# A nanobody against a putative thymidylate synthase

The nanobody covers a helix and a neighbouring strand of its target, a putative thymidylate synthase from Synechococcales. The helix offers aromatic rings, small hydrophobic groups and an arginine, while the strand offers backbone for hydrogen bonding, with a lysine just before it.

Target sequence: MNQRLQAESLLRVFVRGQLASFYWGQFASSLIDLGLSSDESVDVRVETNASSTRLWLTPKRGSERYVAIVHFNGSKLVCVQ

Starting nanobody: QVQLQESGGGLVQAGGSLRLSCAASGSFFETHAMGWYRQAPGKQRELVAHSVSDEPPEYADSVKGRFTISRDNAKNTVYLQMNSLKPEDTAVYYCNALLEVSPNEFTIYWGQGTQVTVSS

The predicted pose of the binder on its target:
């Protein structure tokens, strides 16, 4: 219940942060670089290169995983959540 | 279908002030970021100021304390208040914006520029 809402909120803030970071020059490589954090109930993975950044949130309880992606295709930034 | 329209450039004496405007129009959902760049003759284009959503604005060191960026979100317009102008501020000033043009798709658009000339 609260786990899903918390994850979706963090994904939204991640996406907005990465849009800003890309506008400033490049995607950020970590939540800390975006000024973000998560609690100990979820495992966090961030993968970033010059053209894309991806966040996985894997709650320690349950089988759900949450993903957000920001991808630059050469002309547009495309967000998937 | 998206246009950025700059205005407010011109000729001003050193120590004077100008206010630049840049309005985004056309088919888009929201303005995520807007900013100002400038290019002086013989130099590369450089950042002047950025206004991004909920973040504090960022300024080039050479304009801090003299220039102020602001936004009117209802009009999708960004302003650059330029005070204490110097001859070194002479340049073409360009606006750009990061706009959501389709759901979850963002594009950077550039204006055509407005000339600012500061005479000594």
């Amino acid at each position: 219940m609260n786990q899903r809402l918390q994850a979706e909120s963090l994904l939204r803030v991640f996406v907005r942060g990465q849009l800003a970071s890309f506008y400033w020059g490049q995607f950020a490589s970590s939540l800390i670089d975006l000024g973000l954090s998560s609690d100990e109930s979820v495992d966090v993975r961030v993968e970033t290169n010059a053209s894309s950044t991806r966040l996985w949130l894997t709650p320690k309880r349950g089988s759900e995983r949450y993903v957000a992606i920001v991808h630059f295709n050469g002309s547009k930034l495309v967000c998937v959540q | 279908q998206v246009q950025l329209q700059e205005s407010g450039g011109g000729l001003v004496q050193a120590g004077g002030s100008l206010r630049l405007s840049c309005a985004a129009s056309g088919s888009f959902f929201e303005t995520h970021a807007m900013g100002w760049y400038r290019q002086a003759p013989g130099k590369q284009r450089e950042l002047v100021a950025h206004s991004v959503s909920d973040e504090p604005p960022e300024y080039a060191d050479s304009v801090k304390g003299r220039f102020t960026i602001s936004r009117d979100n209802a009009k999708n317009t960004v302003y650059l208040q330029m005070n204490s102008l110097k001859p070194e501020d002479t340049a073409v000033y360009y606006c750009n914006a990061l706009l959501e043009v389709s759901p979850n798709e963002f594009t950077i658009y550039w204006g055509q520029g407005t000339q600012v000339t500061v005479s000594s």

Every structure and outcome here is computed, and no binding has been measured. Numbering runs sequentially along each chain, without an antibody scheme. Each trial makes one or two replacements in the working design, the best so far, and is ranked against it.

## Around the target's Tyr23 and Trp24

Q: What does E58D, in the binder's CDR2, do to the starting design?

A: It ranks about the same and is not kept. Glu58 lies against the target's Trp24, whereas the shorter Asp58 makes no lasting contact. The glutamate's contact seems to contribute little.

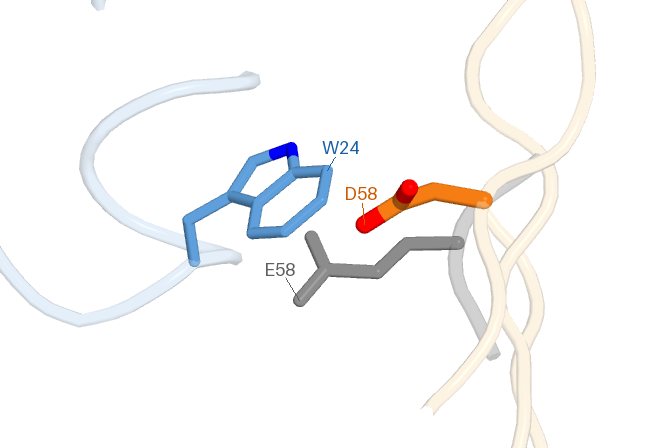
E58D beside Trp24, with the old side chain in gray, the new one in orange and the target's residues in blue. Only one of the repeated predictions is pictured each time, with dashes for its possible hydrogen bonds; the text follows the consensus of the predictions, so the two can differ.

Q: How does N96D, in CDR3, fare?

A: It ranks worse. Both Asn96 and Asp96 touch the target's Tyr23 and hydrogen bond to it, so the contacts do not explain the drop. One possibility is the cost of burying a charge where a neutral amide serves.

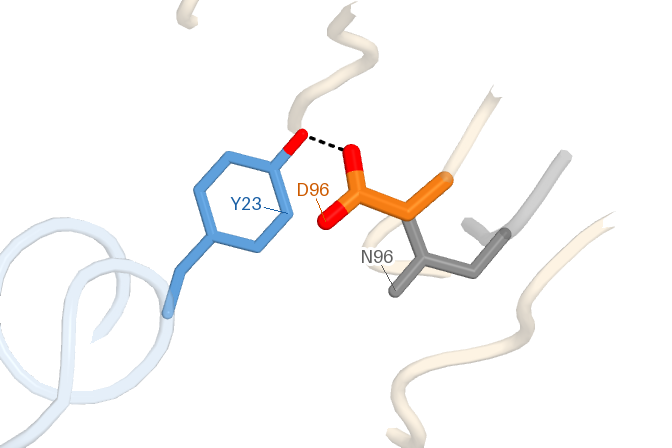
N96D beside the target's Tyr23.

Q: What follows from G35H, in CDR1?

A: The variant ranks far worse, with no reliable pose predicted. The backbone of Gly35 hydrogen bonds to the target's Tyr23. Having no side chain, glycine may leave room that the tyrosine needs and a histidine would occupy.

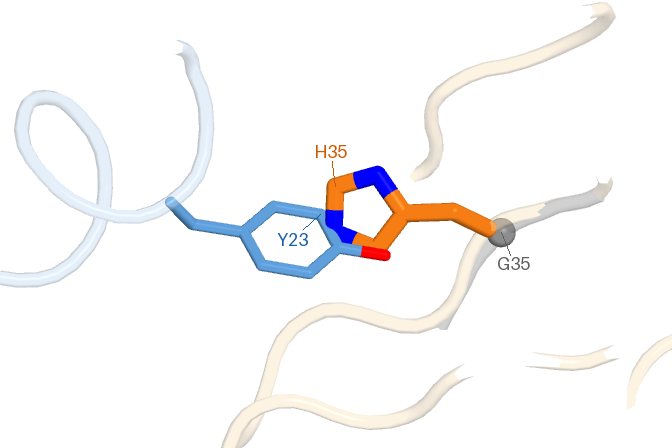
G35H near the target's Tyr23, with the variant laid onto the earlier design's pose.

## Across the helix and the strand

Q: What happens with E55F in CDR2 and F106Y in CDR3 together?

A: The pair ranks better and is carried into the working design. Glu55 only grazes the target's Trp24, but Phe55 settles on Gly17 and Ala20, small helix residues that leave space for a ring. The binder's Asp54 also gains a salt bridge to the target's Arg16.

Like the phenylalanine before it, Tyr106 lies on the target's Leu19 and Cys79 and shares a backbone hydrogen bond with Leu77, though it no longer packs against that leucine. The trial cannot divide the credit between the replacements.

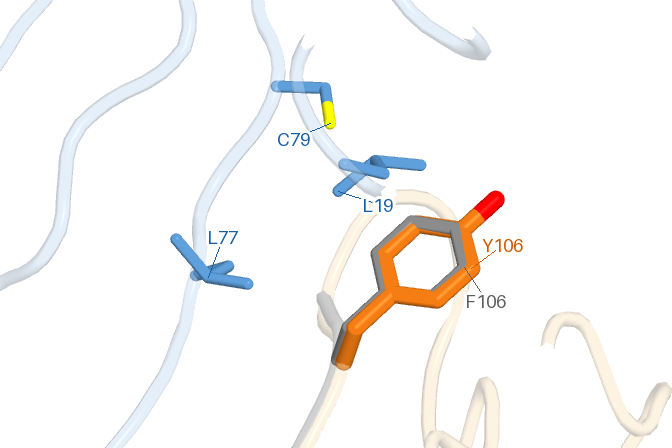
F106Y with the target's Leu19, Leu77 and Cys79.

Q: Where do N104D and Y106T, both in CDR3, leave the design?

A: They rank far worse, and the complex cannot be placed with confidence. In the working design, Asn104 and Tyr106 pair through their backbones with the target's Cys79 and Leu77. Threonine probably cannot cover Leu19 and Cys79 as a ring does, and aspartate adds a charge, but either replacement could be responsible.

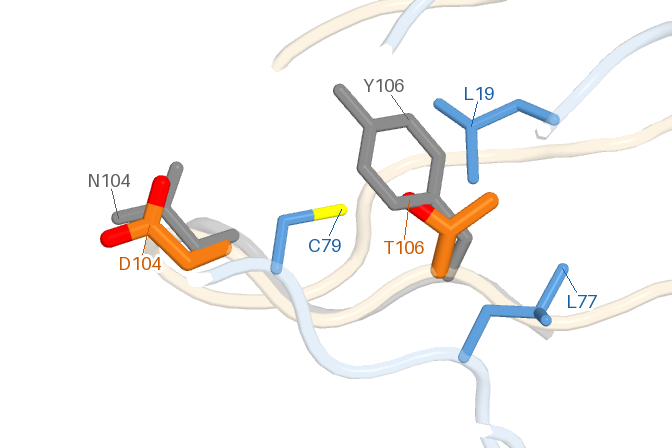
Y106T and N104D with the target's Leu19, Leu77 and Cys79.

Q: How does G35M fare when joined by S53G in CDR2?

A: This combination ranks far worse and yields no dependable pose. Ser53 only brushes the target's Arg16 in the working design, while Gly35 bonds to Tyr23. Crowding by methionine would fit the histidine result, although a glycine at 53 might also loosen its loop.

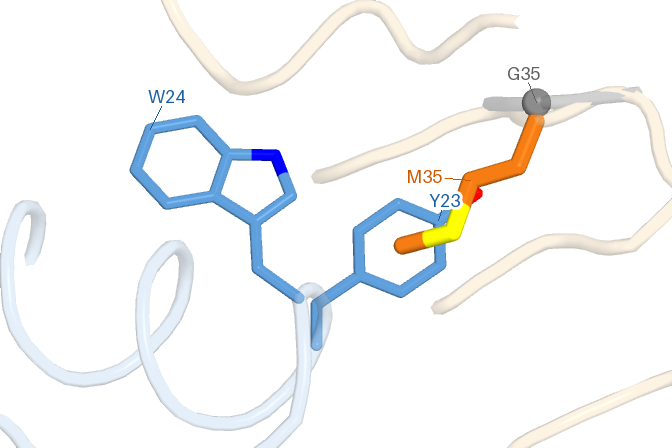
G35M near the target's Tyr23 and Trp24, with the variant laid onto the earlier design's pose.

## The face of the helix

Q: What is the effect of L98F, in CDR3?

A: The ranking is far worse. Leu98 rests on the target's Leu19 and Tyr23, whereas Phe98 keeps Leu19 but trades Tyr23 for Phe22 and Leu77. The binder's Ala33, Met34 and Tyr37 gain contacts, and its Phe55 leaves the target's Ala20. The larger ring appears to shift the whole fit.

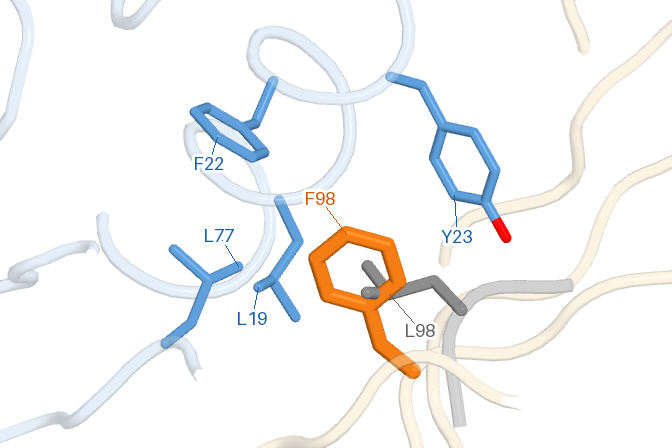
L98F among the target's Leu19, Phe22, Tyr23 and Leu77.

Q: What does G35R do?

A: It ranks far worse. Where Gly35 bonds to the target's Tyr23, the arginine variant has no trustworthy pose. A long, charged side chain is presumably hard to house so close to that ring.

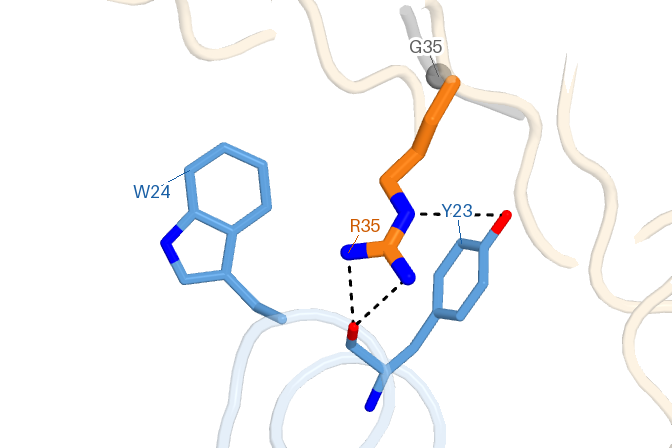
G35R near the target's Tyr23 and Trp24.

Q: How does H32D, in CDR1, compare?

A: The design ranks far worse. His32 contacts the target's Arg16 and Leu19 and hydrogen bonds to the Arg16 backbone. Asp32 forms a salt bridge with that arginine but gives up Leu19. The binder's Gly35 and Val52 lose their contacts with Tyr23, and Phe55 slides from the target's Ala20 to Val13 and Leu36. A charge pair seems poor compensation for the lost packing.

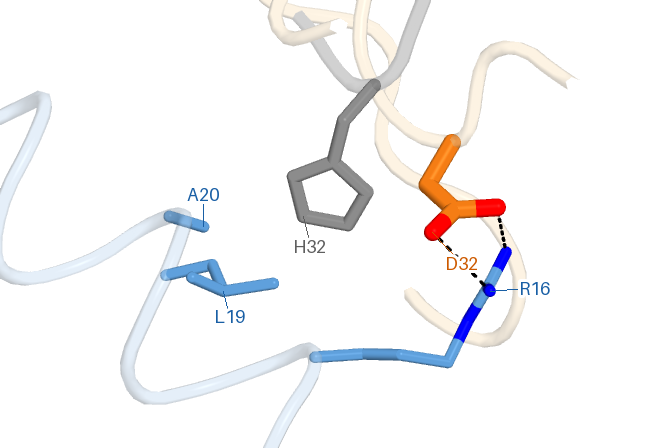
H32D with the target's Arg16, Leu19 and Ala20.

Q: What comes of G35I?

A: It ranks far worse. Ile35 touches the target's Tyr23 and Trp24, but the glycine's hydrogen bond is gone, and Tyr23 bonds to the backbone of the binder's Asn96 and Ala97 instead. The binder's His50 and Val52 lose Tyr23, and Phe55 loses Ala20. This suggests that a side chain at 35 displaces the tyrosine from its seat.

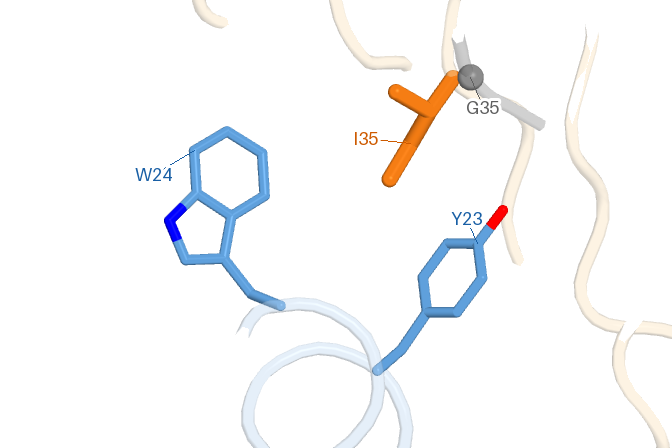
G35I with the target's Tyr23 and Trp24.

## The strand and the flanks of the helix

Q: How is E105D, in CDR3, ranked?

A: It comes out far worse. Glu105 lies along the target's Lys76 and forms a salt bridge with it, while Asp105 only skims Lys76, Leu77 and Val78. The charge is unchanged, so the likely problem is reach, with aspartate one methylene too short.

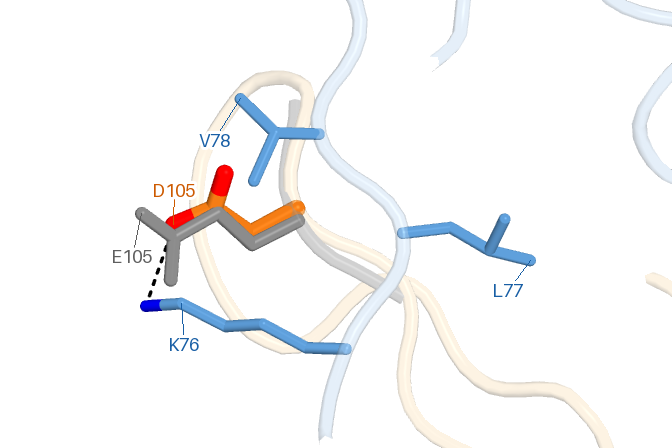
E105D beside the target's Lys76, Leu77 and Val78.

Q: What do A33I in CDR1 and N104G in CDR3 do together?

A: They rank worse. Ile33 keeps alanine's contact with the target's Tyr23 and adds Ala20, but the binder's Gly35 and Val52 lose Tyr23, and Phe55 moves from Ala20 to Val13. Gly104 retains the backbone bond to the target's Cys79 without asparagine's packing. Added bulk at one site or lost contact at the other could account for the result.

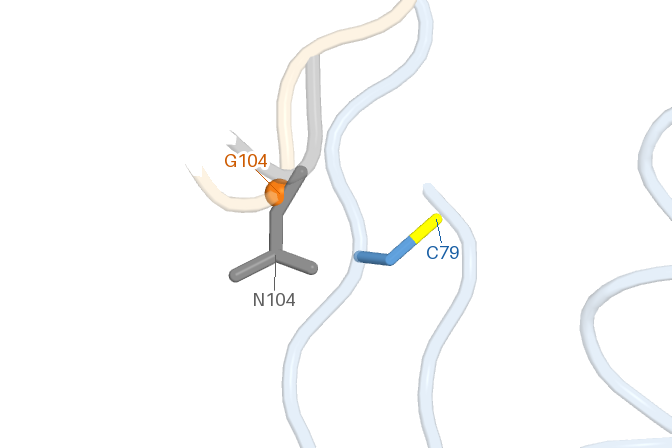
N104G beside the target's Cys79.

Q: What about H50F in CDR2 with T107N in CDR3?

A: The pair ranks far worse, and the predicted pose is unreliable. His50 sits against the target's Tyr23 and Trp24, while Thr107 hardly meets Ser75 and Lys76. That makes the larger, nonpolar ring at 50 a plausible cause, though neither replacement is tested alone.

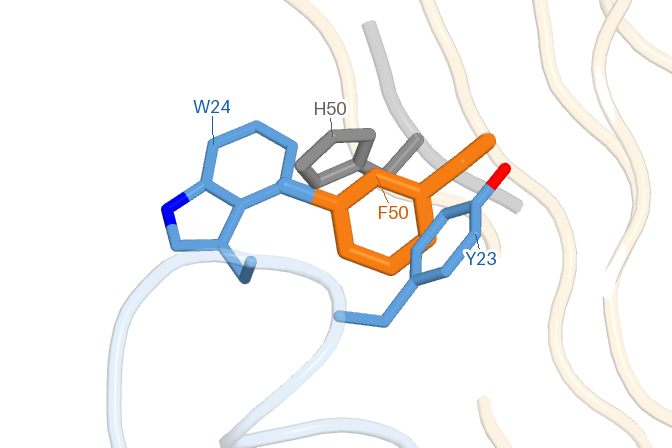
H50F with the target's Tyr23 and Trp24.

Q: What does E58R do to the working design?

A: It ranks better and is adopted. Glu58 by now makes only glancing contact with the target's Trp24, and Arg58 packs against it. Arginine's long chain and flat, positive tip suit an indole ring, which may explain why it helps where aspartate changes little. Elsewhere, the binder's Glu105 stops packing on the target's Lys76 but keeps the salt bridge.

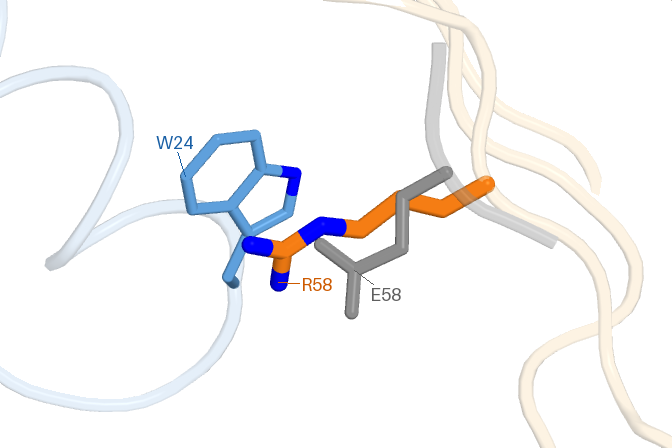
E58R beside the target's Trp24.

Q: How does I108F, in CDR3, turn out?

A: This one ranks worse. Ile108 scarcely reaches the target's Tyr23, while Phe108 contacts Phe22, Tyr23 and Leu77. The binder's His32 gains a hydrogen bond to the backbone of the target's Ala20, and Leu98 loses Leu19. The ring may disturb its neighbours, but the contacts give no clear reason for the drop.

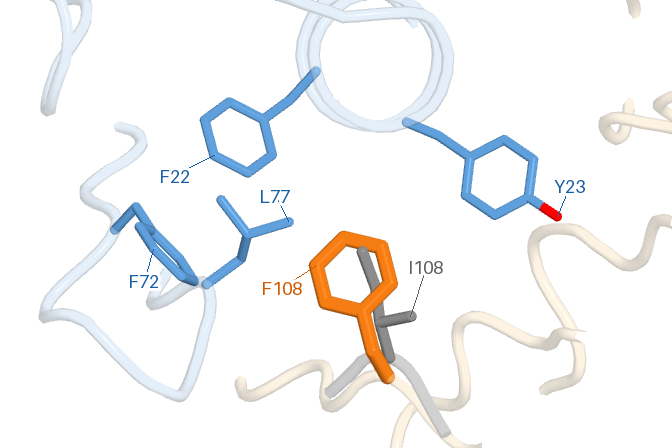
I108F among the target's Phe22, Tyr23, Phe72 and Leu77.

## CDR1 beside the target's Arg16 and Leu19

Q: What is the result of H32F?

A: The variant ranks better and becomes the working design. Phe32 gives up histidine's hydrogen bond to the target's Arg16, keeps the packing on Arg16 and Leu19, and adds Ala20. A nonpolar ring seems well matched to this largely hydrophobic patch. The binder's Leu98 loses Leu19, while Glu105 packs on Lys76 again.

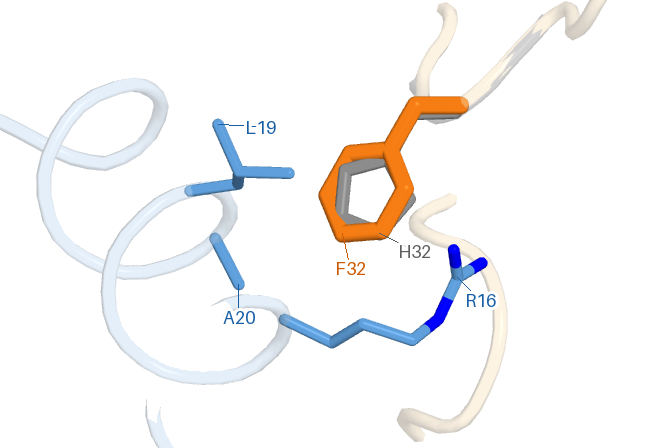
H32F with the target's Arg16, Leu19 and Ala20.

Q: What happens when F32W is combined with E105D?

A: Together they rank far worse, with no credible pose. They alter both the ring on the target's helix and the glutamate that contacts its Lys76 and Val78. E105D has already ranked far worse alone, so this trial says little about tryptophan.

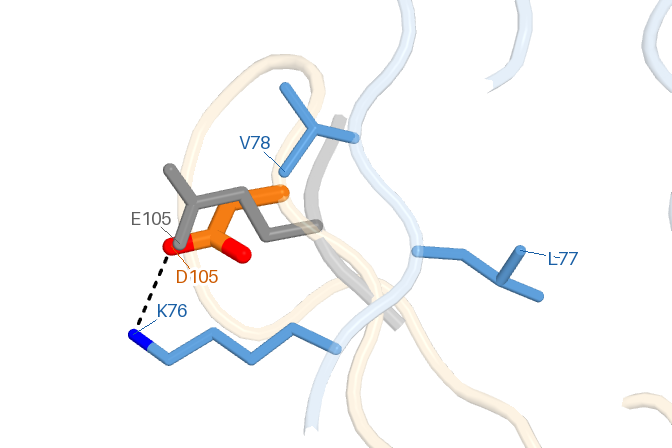
E105D near the target's Lys76, Leu77 and Val78.

Q: And how does F32W fare by itself?

A: It too ranks far worse, again without a reliable pose. Phe32 fits against the target's Arg16, Leu19 and Ala20, where tryptophan's double ring is probably too large. Taken with histidine and aspartate, this points to a site that prefers a single nonpolar ring.

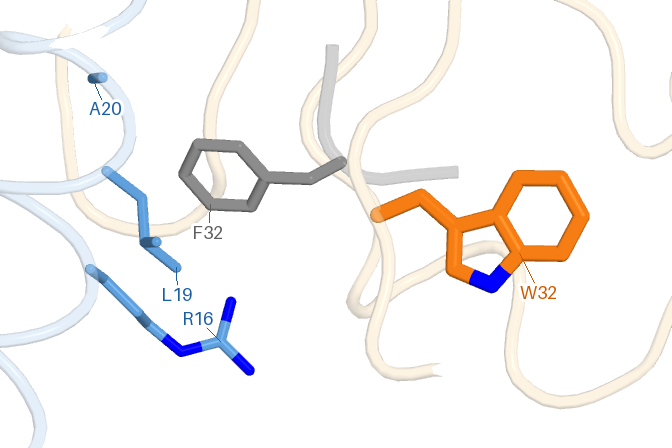
F32W near the target's Arg16, Leu19 and Ala20.

## What this target wants from a binder

The best design carries H32F, E55F, E58R and F106Y. It ranks far better than the start, and its interface is predicted with confidence.

Best design: QVQLQESGGGLVQAGGSLRLSCAASGSFFETFAMGWYRQAPGKQRELVAHSVSDFPPRYADSVKGRFTISRDNAKNTVYLQMNSLKPEDTAVYYCNALLEVSPNEYTIYWGQGTQVTVSS

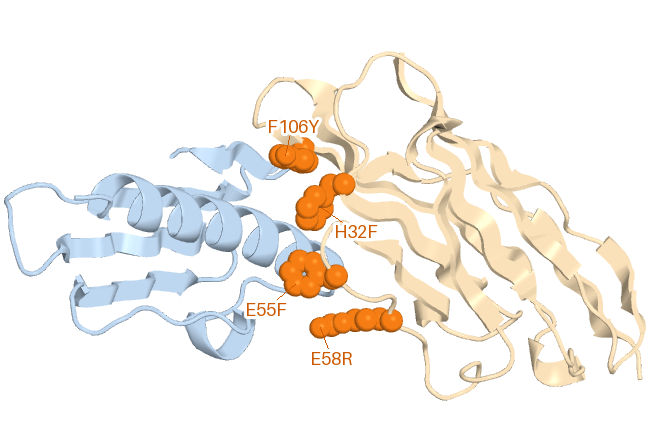
The whole final complex, with the target in pale blue, the binder in pale orange and the side chains that differ from the start as orange spheres.

The predictions favor a close fit around the target's Tyr23, built from the binder's Gly35, a small Ala33, a neutral Asn96, His50, Val52 and Leu98. Along the helix they favor phenylalanine at 32 over the target's Arg16, Leu19 and Ala20, and arginine at 58 against Trp24. Phe55 covers Gly17, Ala20 and Trp24, though its benefit is seen only together with Tyr106. The binder's Glu30 and Asp54 form salt bridges with Arg16.

On the strand, the favored design pairs the backbones of Asn104 and Tyr106 with the target's Cys79 and Leu77, lays the Tyr106 ring on Leu19, and uses the full length of Glu105 to reach Lys76.

The predictions argue against a side chain at binder position 35, aspartate at 32, 96 or 105, tryptophan at 32, and phenylalanine at 98 or 108. They favor added contacts that leave the fit around the target's Tyr23 intact.